# Substitutions in a minibinder against Giardia ubiquitin-fold modifier 1

The target is ubiquitin-fold modifier 1 from Giardia.

Target sequence: MISQTIPVSDELKEAYLAQKRMIQVKIYKGFDPFYTYHVFNIPEASSTEKVIRLAARAFEIPQLEAVLINSTGDAIVPCQTILDTCRRFGTTLTVAHLKPIIPVVENYEVQAA

Starting binder sequence: LSELERFLMGMRRRILKVKRPVFRQILLMHLQFGINSAKKGNDKAAFQWIDFTGMKVDVVMAQ

A model of the two together, with the target as the first chain:
């Protein structure tokens, strides 16, 4: 009896392709009167911090000073995959530029801790 | 004080040792996100903010 070759199943091929699955994320610049945005197509397993880095570069924000915020204005902690972030908060997000508080605008900003 | 409150206060003390005022203020804003999460009852997010902030403090202090 002749031994059979090991088949490569369509399920195995599809599993490999799913590891490469992309997600589209639209990111607005916070506090921008022109509603400027960029769209990023990135592997869904990418970290949210990587997405913040890409958005910060696109908007010329220093990376330490960039934060991703959700539709209710809350900061998104970047320690999960972008897929997990988008499942919780949608695929349209905002990157905000954190700036030191300036006395002339102190009544409009969240106070420093 | 709760465990979370002790961690928030401890991280604040670490941030206050950052010598450059701009970096210190930005790091306090990061910690404030953790405080805000805690106020909303989301302790998991608050601890995650503390960890993330600590990594940034370490990067800034190494410079």
């Amino acid at each position: 009896m002749i031994s059979q070759t090991i088949p490569v199943s369509d399920e195995l091929k599809e599993a490999y392709l799913a590891q490469k699955r992309m997600i589209q994320v639209k990111i607005y610049k916070g506090f921008d009167p022109f509603y400027t945005y960029h769209v990023f197509n990135i592997p869904e397993a990418s970290s949210t911090e990587k997405v913040i880095r890409l958005a910060a570069r696109a908007f010329e924000i220093p990376q330490l000073e960039a934060v991703l915020i959700n539709s209710t204005g809350d900061a998104i902690v970047p320690c999960q995959t972008i897929l997990d972030t988008c499942r919780r908060f949608g695929t349209t997000l905002t990157v905000a530029h954190l700036k030191p508080i300036i006395p002339v605008v102190e009544n409009y900003e969240v106070q420093a801790a | 004080l709760s465990e979370l409150e002790r961690f928030l206060m401890g991280m604040r003390r670490r941030i206050l040792k950052v010598k450059r005022p701009v970096f210190r203020q930005i790091l306090l804003m990061h910690l404030q996100f953790g405080i805000n999460s805690a106020k909303k009852g989301n302790d998991k997010a608050a601890f995650q903010w503390i960890d993330f902030t600590g990594m940034k403090v370490d990067v800034v202090m190494a410079q």

All structures and outcomes described here are computed predictions, and none rests on a measurement.

## Binder helices 2 and 3

In round 1, the L28P variant is set against the starting binder, and its predicted binding is inferior. Neither has a reliably placed complex, so contacts cannot explain the difference. Position 28 lies in binder helix 2, where proline may disrupt backbone hydrogen bonding. The starting binder remains the working design.

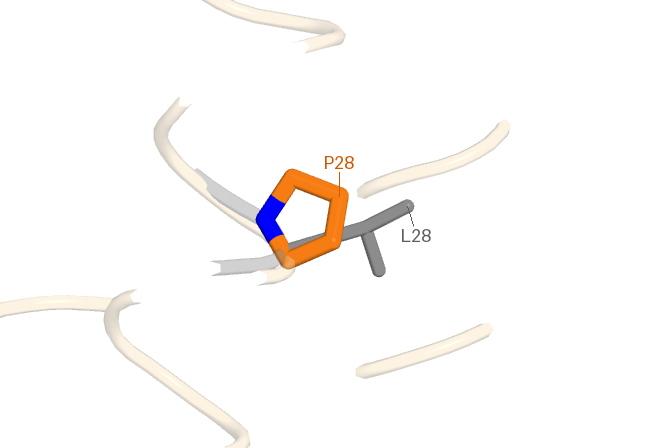
L28P, with no target residue near enough to draw; close-ups show the old side chain in gray, the new one in orange and target residues in blue. In every panel, a dashed line is a polar contact in that particular model; a bond that most other predictions lack is treated as absent in the text.

In round 2, introducing F52V increases predicted affinity. The binder now adopts a well-defined pose, with V52 of helix 3 resting against target loop residue P78. The compact valine plausibly fits beside the proline ring better than a phenyl group does. F52V is carried forward.

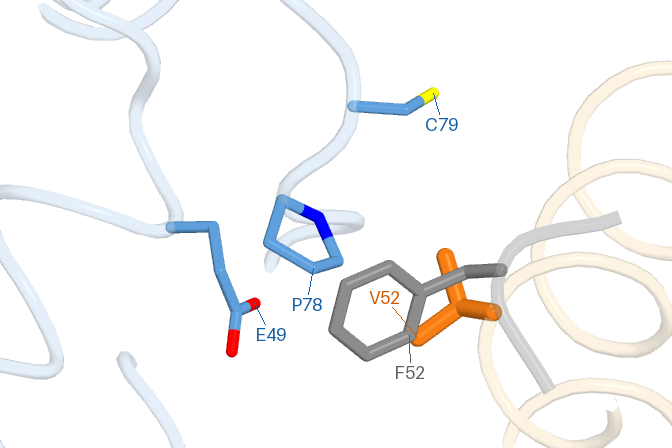
F52V with target residues E49, P78 and C79.

Round 3 tests W49V, a probable large impairment. In the working design, W49 of helix 3 lies across target loop residues A75, I76, V77 and P78, whereas the valine variant cannot be placed with confidence. Valine is hydrophobic but presumably too small to cover the surface spanned by the indole. W49 stays.

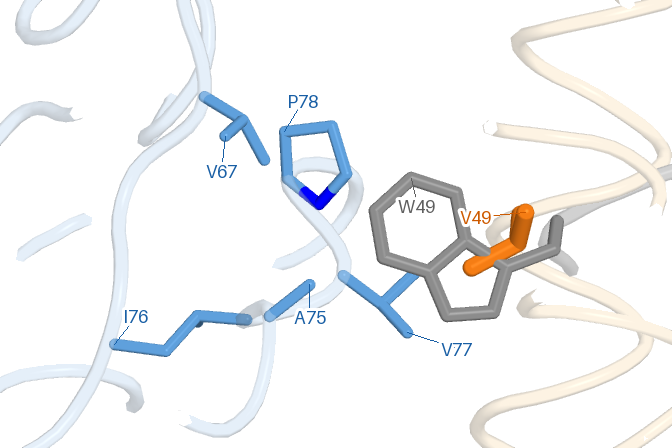
W49V with target residues V67, A75, I76, V77 and P78.

## Helix 2 and the target loop around P100

In round 4, the Q25K form is predicted to perform on a par with the working design. Q25 of binder helix 2 contacts target P100 and hydrogen-bonds to the backbone of target I101. Lysine keeps only the P100 contact, which suggests that the hydrogen bond is dispensable. The substitution is not adopted.

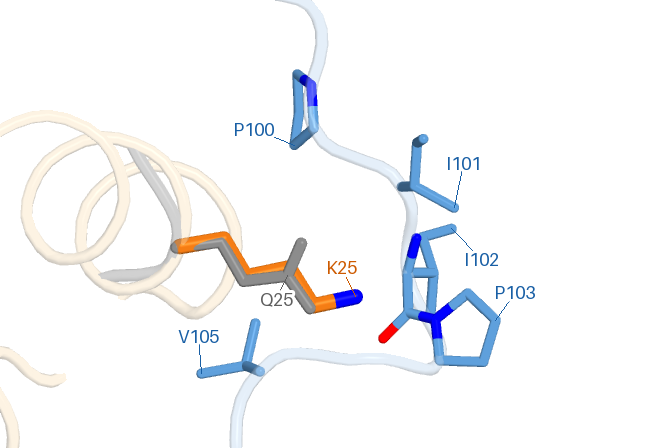
Q25K with target residues P100, I101, I102, P103 and V105.

In silico, Q25V in round 5 should lower affinity for the target. The pose in which binder Q25 meets target P100 and I101 becomes uncertain. Since lysine is tolerated, the position may need a long, flexible side chain, and the short, β-branched valine is also less suited to a helix. Q25 is retained.

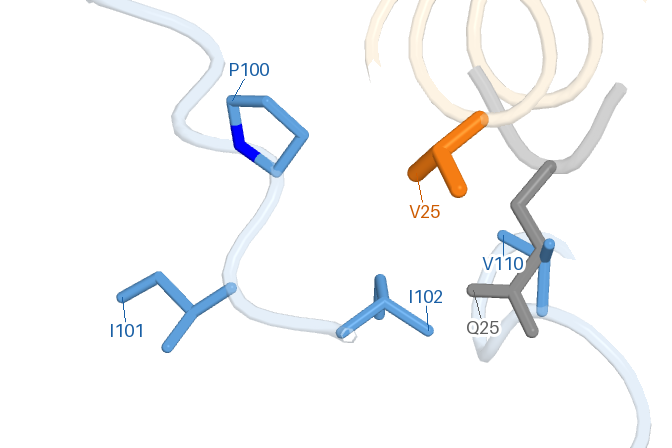
Q25V with target residues P100, I101, I102 and V110.

Round 6 sets the I26H variant against the working design and finds its modelled binding far inferior. I26 of binder helix 2 nestles against target L64, E65 and P100, but histidine yields no dependable pose. A polar imidazole is probably a poor match for the largely aliphatic surface there. I26 stays.

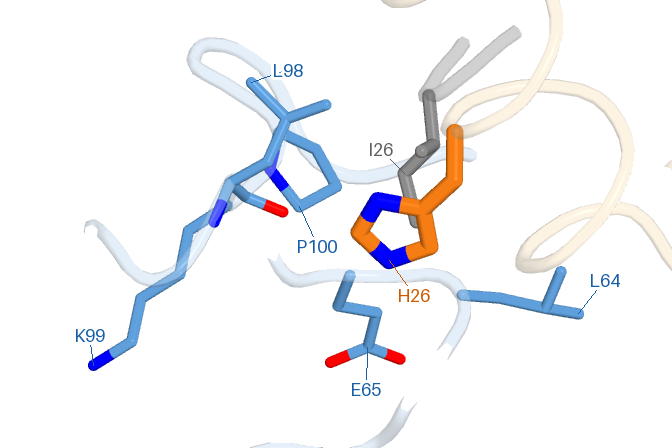
I26H with target residues L64, E65, L98, K99 and P100.

Introducing Q32R in round 7 leaves predicted affinity essentially unchanged. Neither side chain at this helix 2 position makes a persistent contact with the target. Elsewhere, the hydrogen bond from binder Q25 to target I101 and the salt bridge from binder K56 to target E49 disappear without evident net cost. The working design keeps Q32.

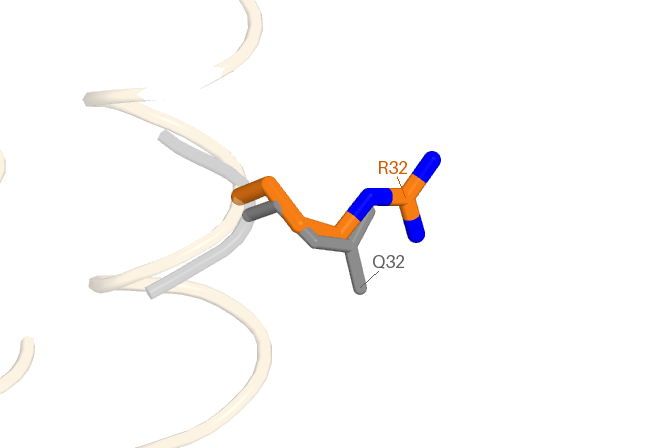
Q32R, with no target residue close enough to be shown.

Round 8 brings I26Y, a probable impairment. The isoleucine contacts with target L64, E65 and P100 again give way to an unresolved binding mode. Taken with I26H, this suggests that the site prefers an aliphatic side chain to a flat ring bearing polar atoms. The substitution is dropped.

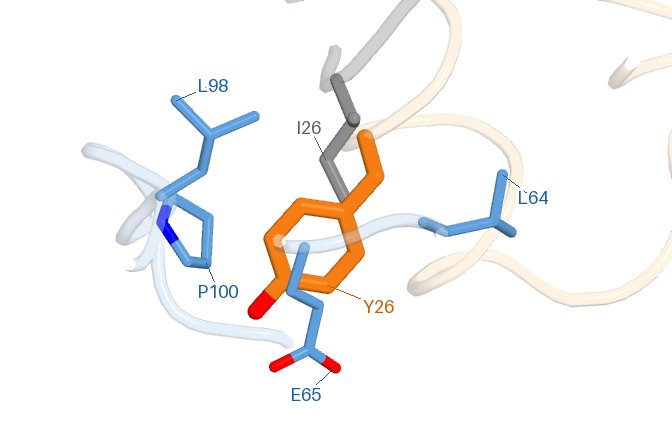
I26Y with target residues L64, E65, L98 and P100.

In round 9, the V22G form is expected to perform about as well as the working design. V22 of binder helix 2 touches target I102, while glycine has no lasting contact, and binder Q25 also loses its hydrogen bond to target I101. The valine contact therefore seems to contribute little. V22G is not carried forward.

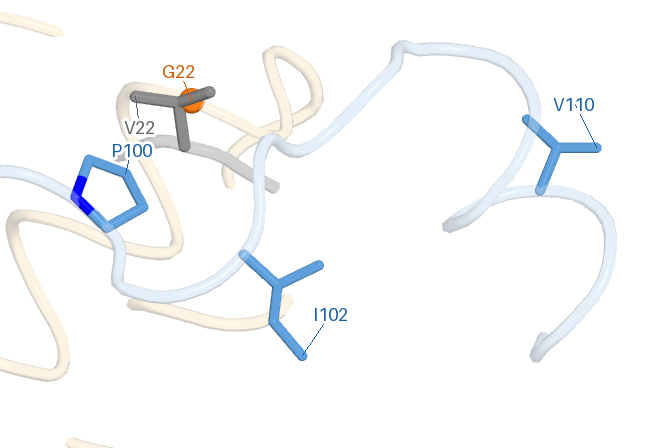
V22G with target residues P100, I102 and V110.

## The nonpolar surface around target L64, V67 and P78

By computation, V52A in round 10 should lower affinity sharply. Binder V52 sits against target P78, and with alanine the complex is no longer well defined. The series at this position implies a size preference, with phenylalanine too bulky and alanine too small to fill the space. V52 is kept.

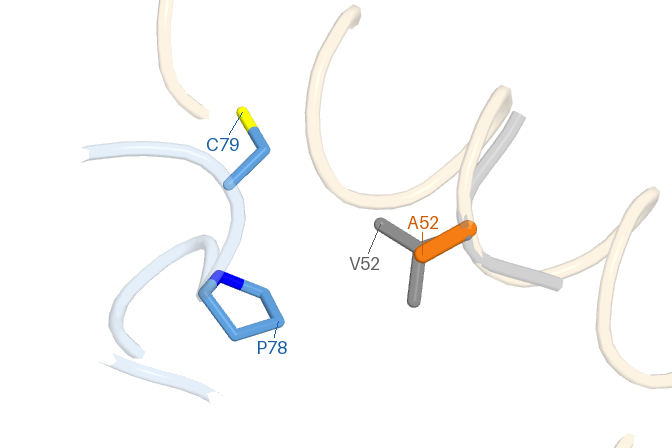
V52A with target residues P78 and C79.

In round 11, the F33I variant is compared with the working design, and its predicted binding is far inferior. F33 of binder helix 2 covers a hydrophobic patch formed by target strand residue V67 and loop residues A75 and L98. The variant has no reliable placement, perhaps because isoleucine lacks the reach and flat face of the ring. F33 stays.

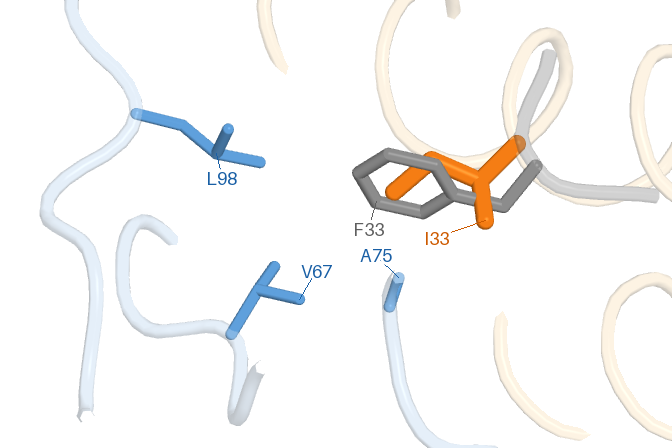
F33I with target residues V67, A75 and L98.

Introducing F33A in round 12 greatly decreases predicted affinity. The pose is again uncertain, and a methyl group is unlikely to replace the phenyl ring across target V67, A75 and L98. Alanine favors helices, so lost packing is a likelier cause than a weakened helix. The working design is unchanged.

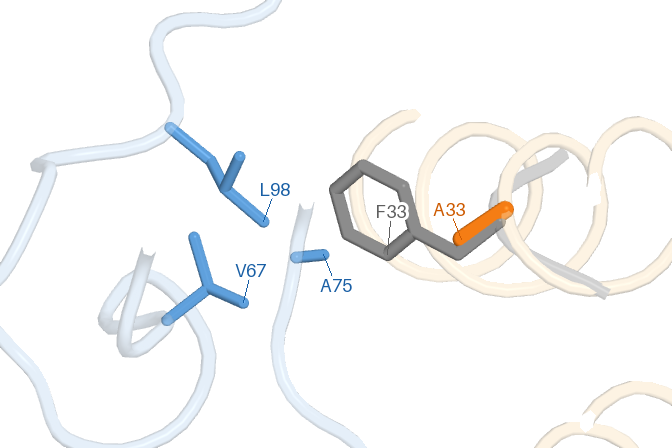
F33A with target residues V67, A75 and L98.

Round 13 tests F23P, a probable large improvement. F23 of binder helix 2 leans on target L64, which the proline only grazes. Binder V22 gains a contact with target P100, while binder Q25 loses its hydrogen bond to target I101. These changes do not readily explain so large a gain. One possibility is that proline steadies the first turn of the helix, where it is better tolerated than in the middle. F23P joins F52V in the working design.

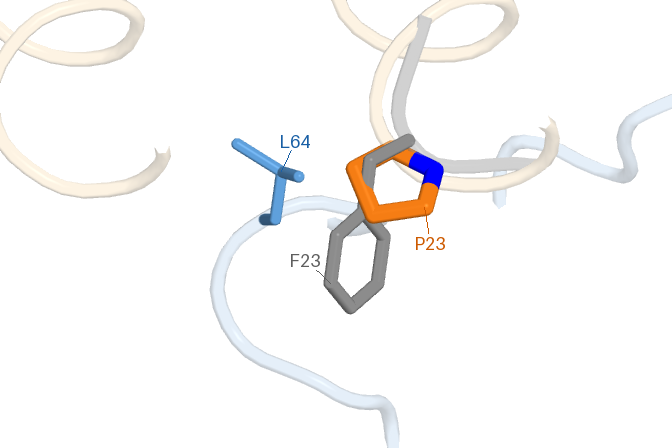
F23P with target residue L64.

In round 14, the F33Q form is predicted to perform far worse than the updated working design. Where phenylalanine engages target V67, A75 and L98, glutamine leaves the binder without a settled pose. Its amide would probably find little among these nonpolar side chains to compensate for leaving water. F33 is retained.

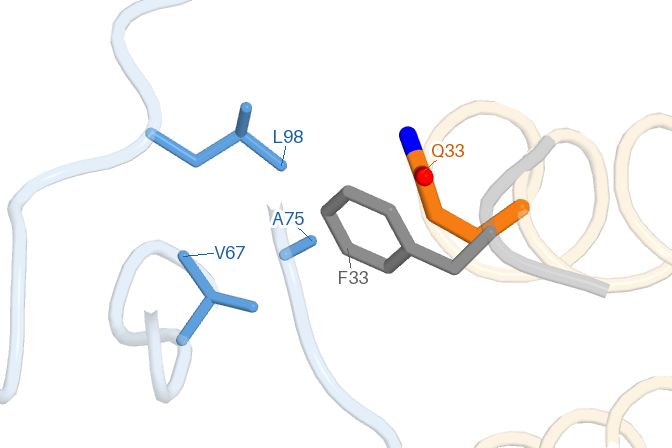
F33Q with target residues V67, A75 and L98.

In silico, F33Y in round 15 should lower affinity. Tyrosine preserves the contacts with target V67 and A75 but loses that with L98. The penalty is milder than for the preceding replacements of binder F33, which suggests that the ring is useful but the added hydroxyl is poorly accommodated. The substitution is not kept.

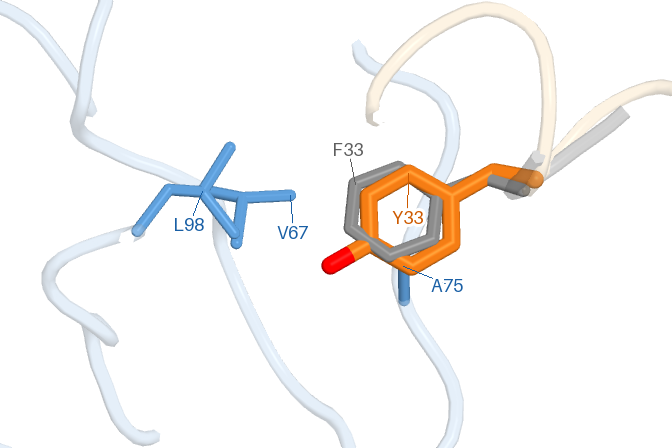
F33Y with target residues V67, A75 and L98.

Round 16 sets F33I against the working design, now F23P+F52V, and its computed binding is again far inferior. This time the pose is defined, with isoleucine reaching target V67 and A75 but missing L98. Tyrosine loses the same contact at a smaller cost, so aromatic size or shape probably matters as well. F33 remains.

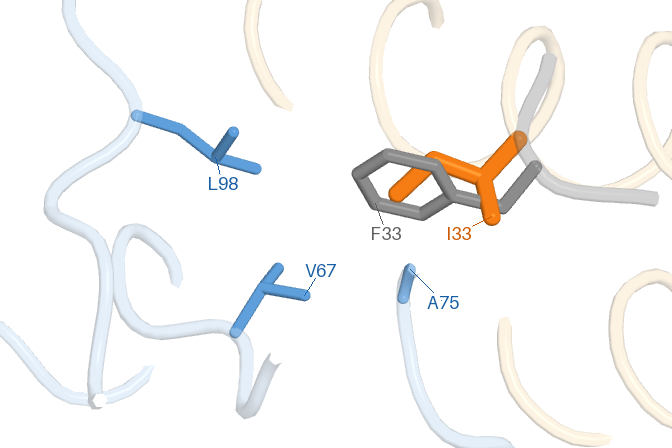
F33I with target residues V67, A75 and L98.

## The target helix at L64 and E65

Introducing V22R in round 17 greatly increases predicted affinity. Arginine keeps the valine's contact with target P100 and adds a salt bridge to target E65. Binder M29 also gains contacts with target K99 and P100. Since glycine made little difference in an earlier background, the benefit plausibly comes from what arginine adds: a positive charge on a chain long enough to reach the glutamate. V22R is carried forward.

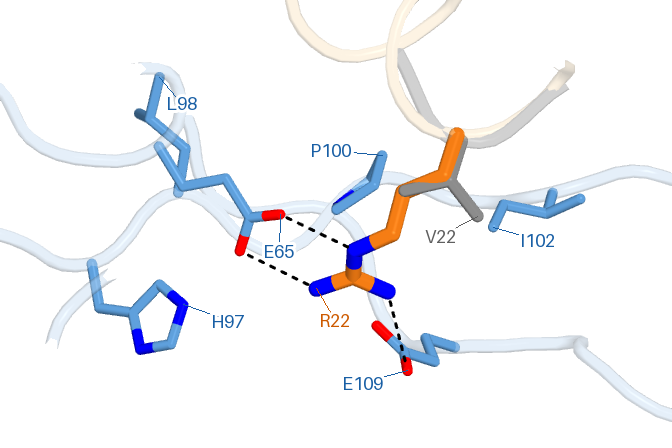
V22R with target residues E65, H97, L98, P100, I102 and E109.

Round 18 examines H30I, a probable large impairment. H30 of binder helix 2 hydrogen-bonds to the backbone of target L64 and lies against target L98, and isoleucine keeps only the latter contact. The pose shifts, separating binder F33 from target V67 and binder Q48 from target C79, and breaking the salt bridge between binder K40 and target D74. Binder L27 and M55 now meet target L64 and E49, respectively, and binder K56 hydrogen-bonds to the backbone of target Q63, but these gains apparently fail to compensate. The histidine's hydrogen bond may hold the helix in register, and H30 is retained.

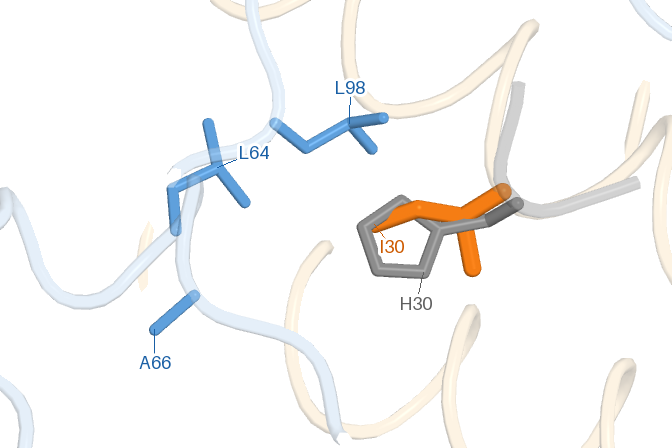
H30I with target residues L64, A66 and L98.

## The interface as a whole

The best design in the series is V22R+F23P+F52V. It has a confidently modelled interface and is predicted to bind far better than the starting binder.

Final binder sequence: LSELERFLMGMRRRILKVKRPRPRQILLMHLQFGINSAKKGNDKAAFQWIDVTGMKVDVVMAQ

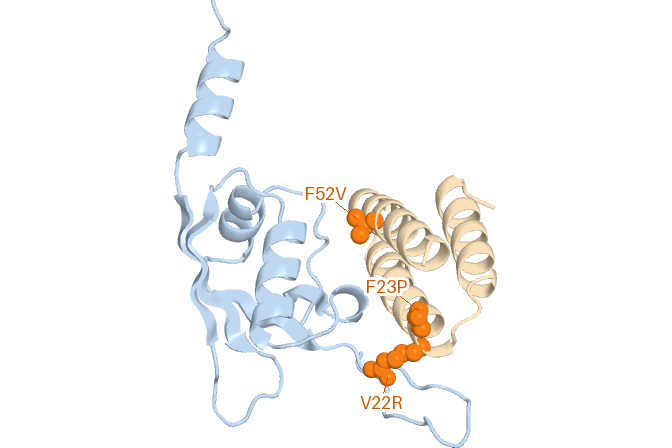
The final complex, with the target in pale blue, the binder in pale orange and the side chains of V22R+F23P+F52V as orange spheres.

The predictions favor a binder that presents closely fitted hydrophobic side chains from two helices. On helix 2, these are an aliphatic I26 against target L64, E65, L98 and P100, and the unsubstituted ring of F33 against target V67, A75 and L98. On helix 3, they are the broad W49 across the target loop from A75 to P78, and a medium-sized V52 beside target P78. Binder M29, Q48 and V60 add packing, although no substitution tests them.

The favored polar contacts are the salt bridge from binder R22 to target E65 and the hydrogen bond from binder H30 to the backbone of target L64. Binder K40 and K56 pair with target D74 and E49, respectively, though the latter pairing appears expendable. In the binder, proline is preferred to phenylalanine at position 23 despite making little contact, and position 25 accepts glutamine or lysine against target P100.

The predictions disfavor proline at binder position 28, valine at 25, polar rings at 26 and isoleucine at 30. They also argue against smaller or more polar side chains at 33, a small side chain at 49, and either a bulky ring or a lone methyl group at 52.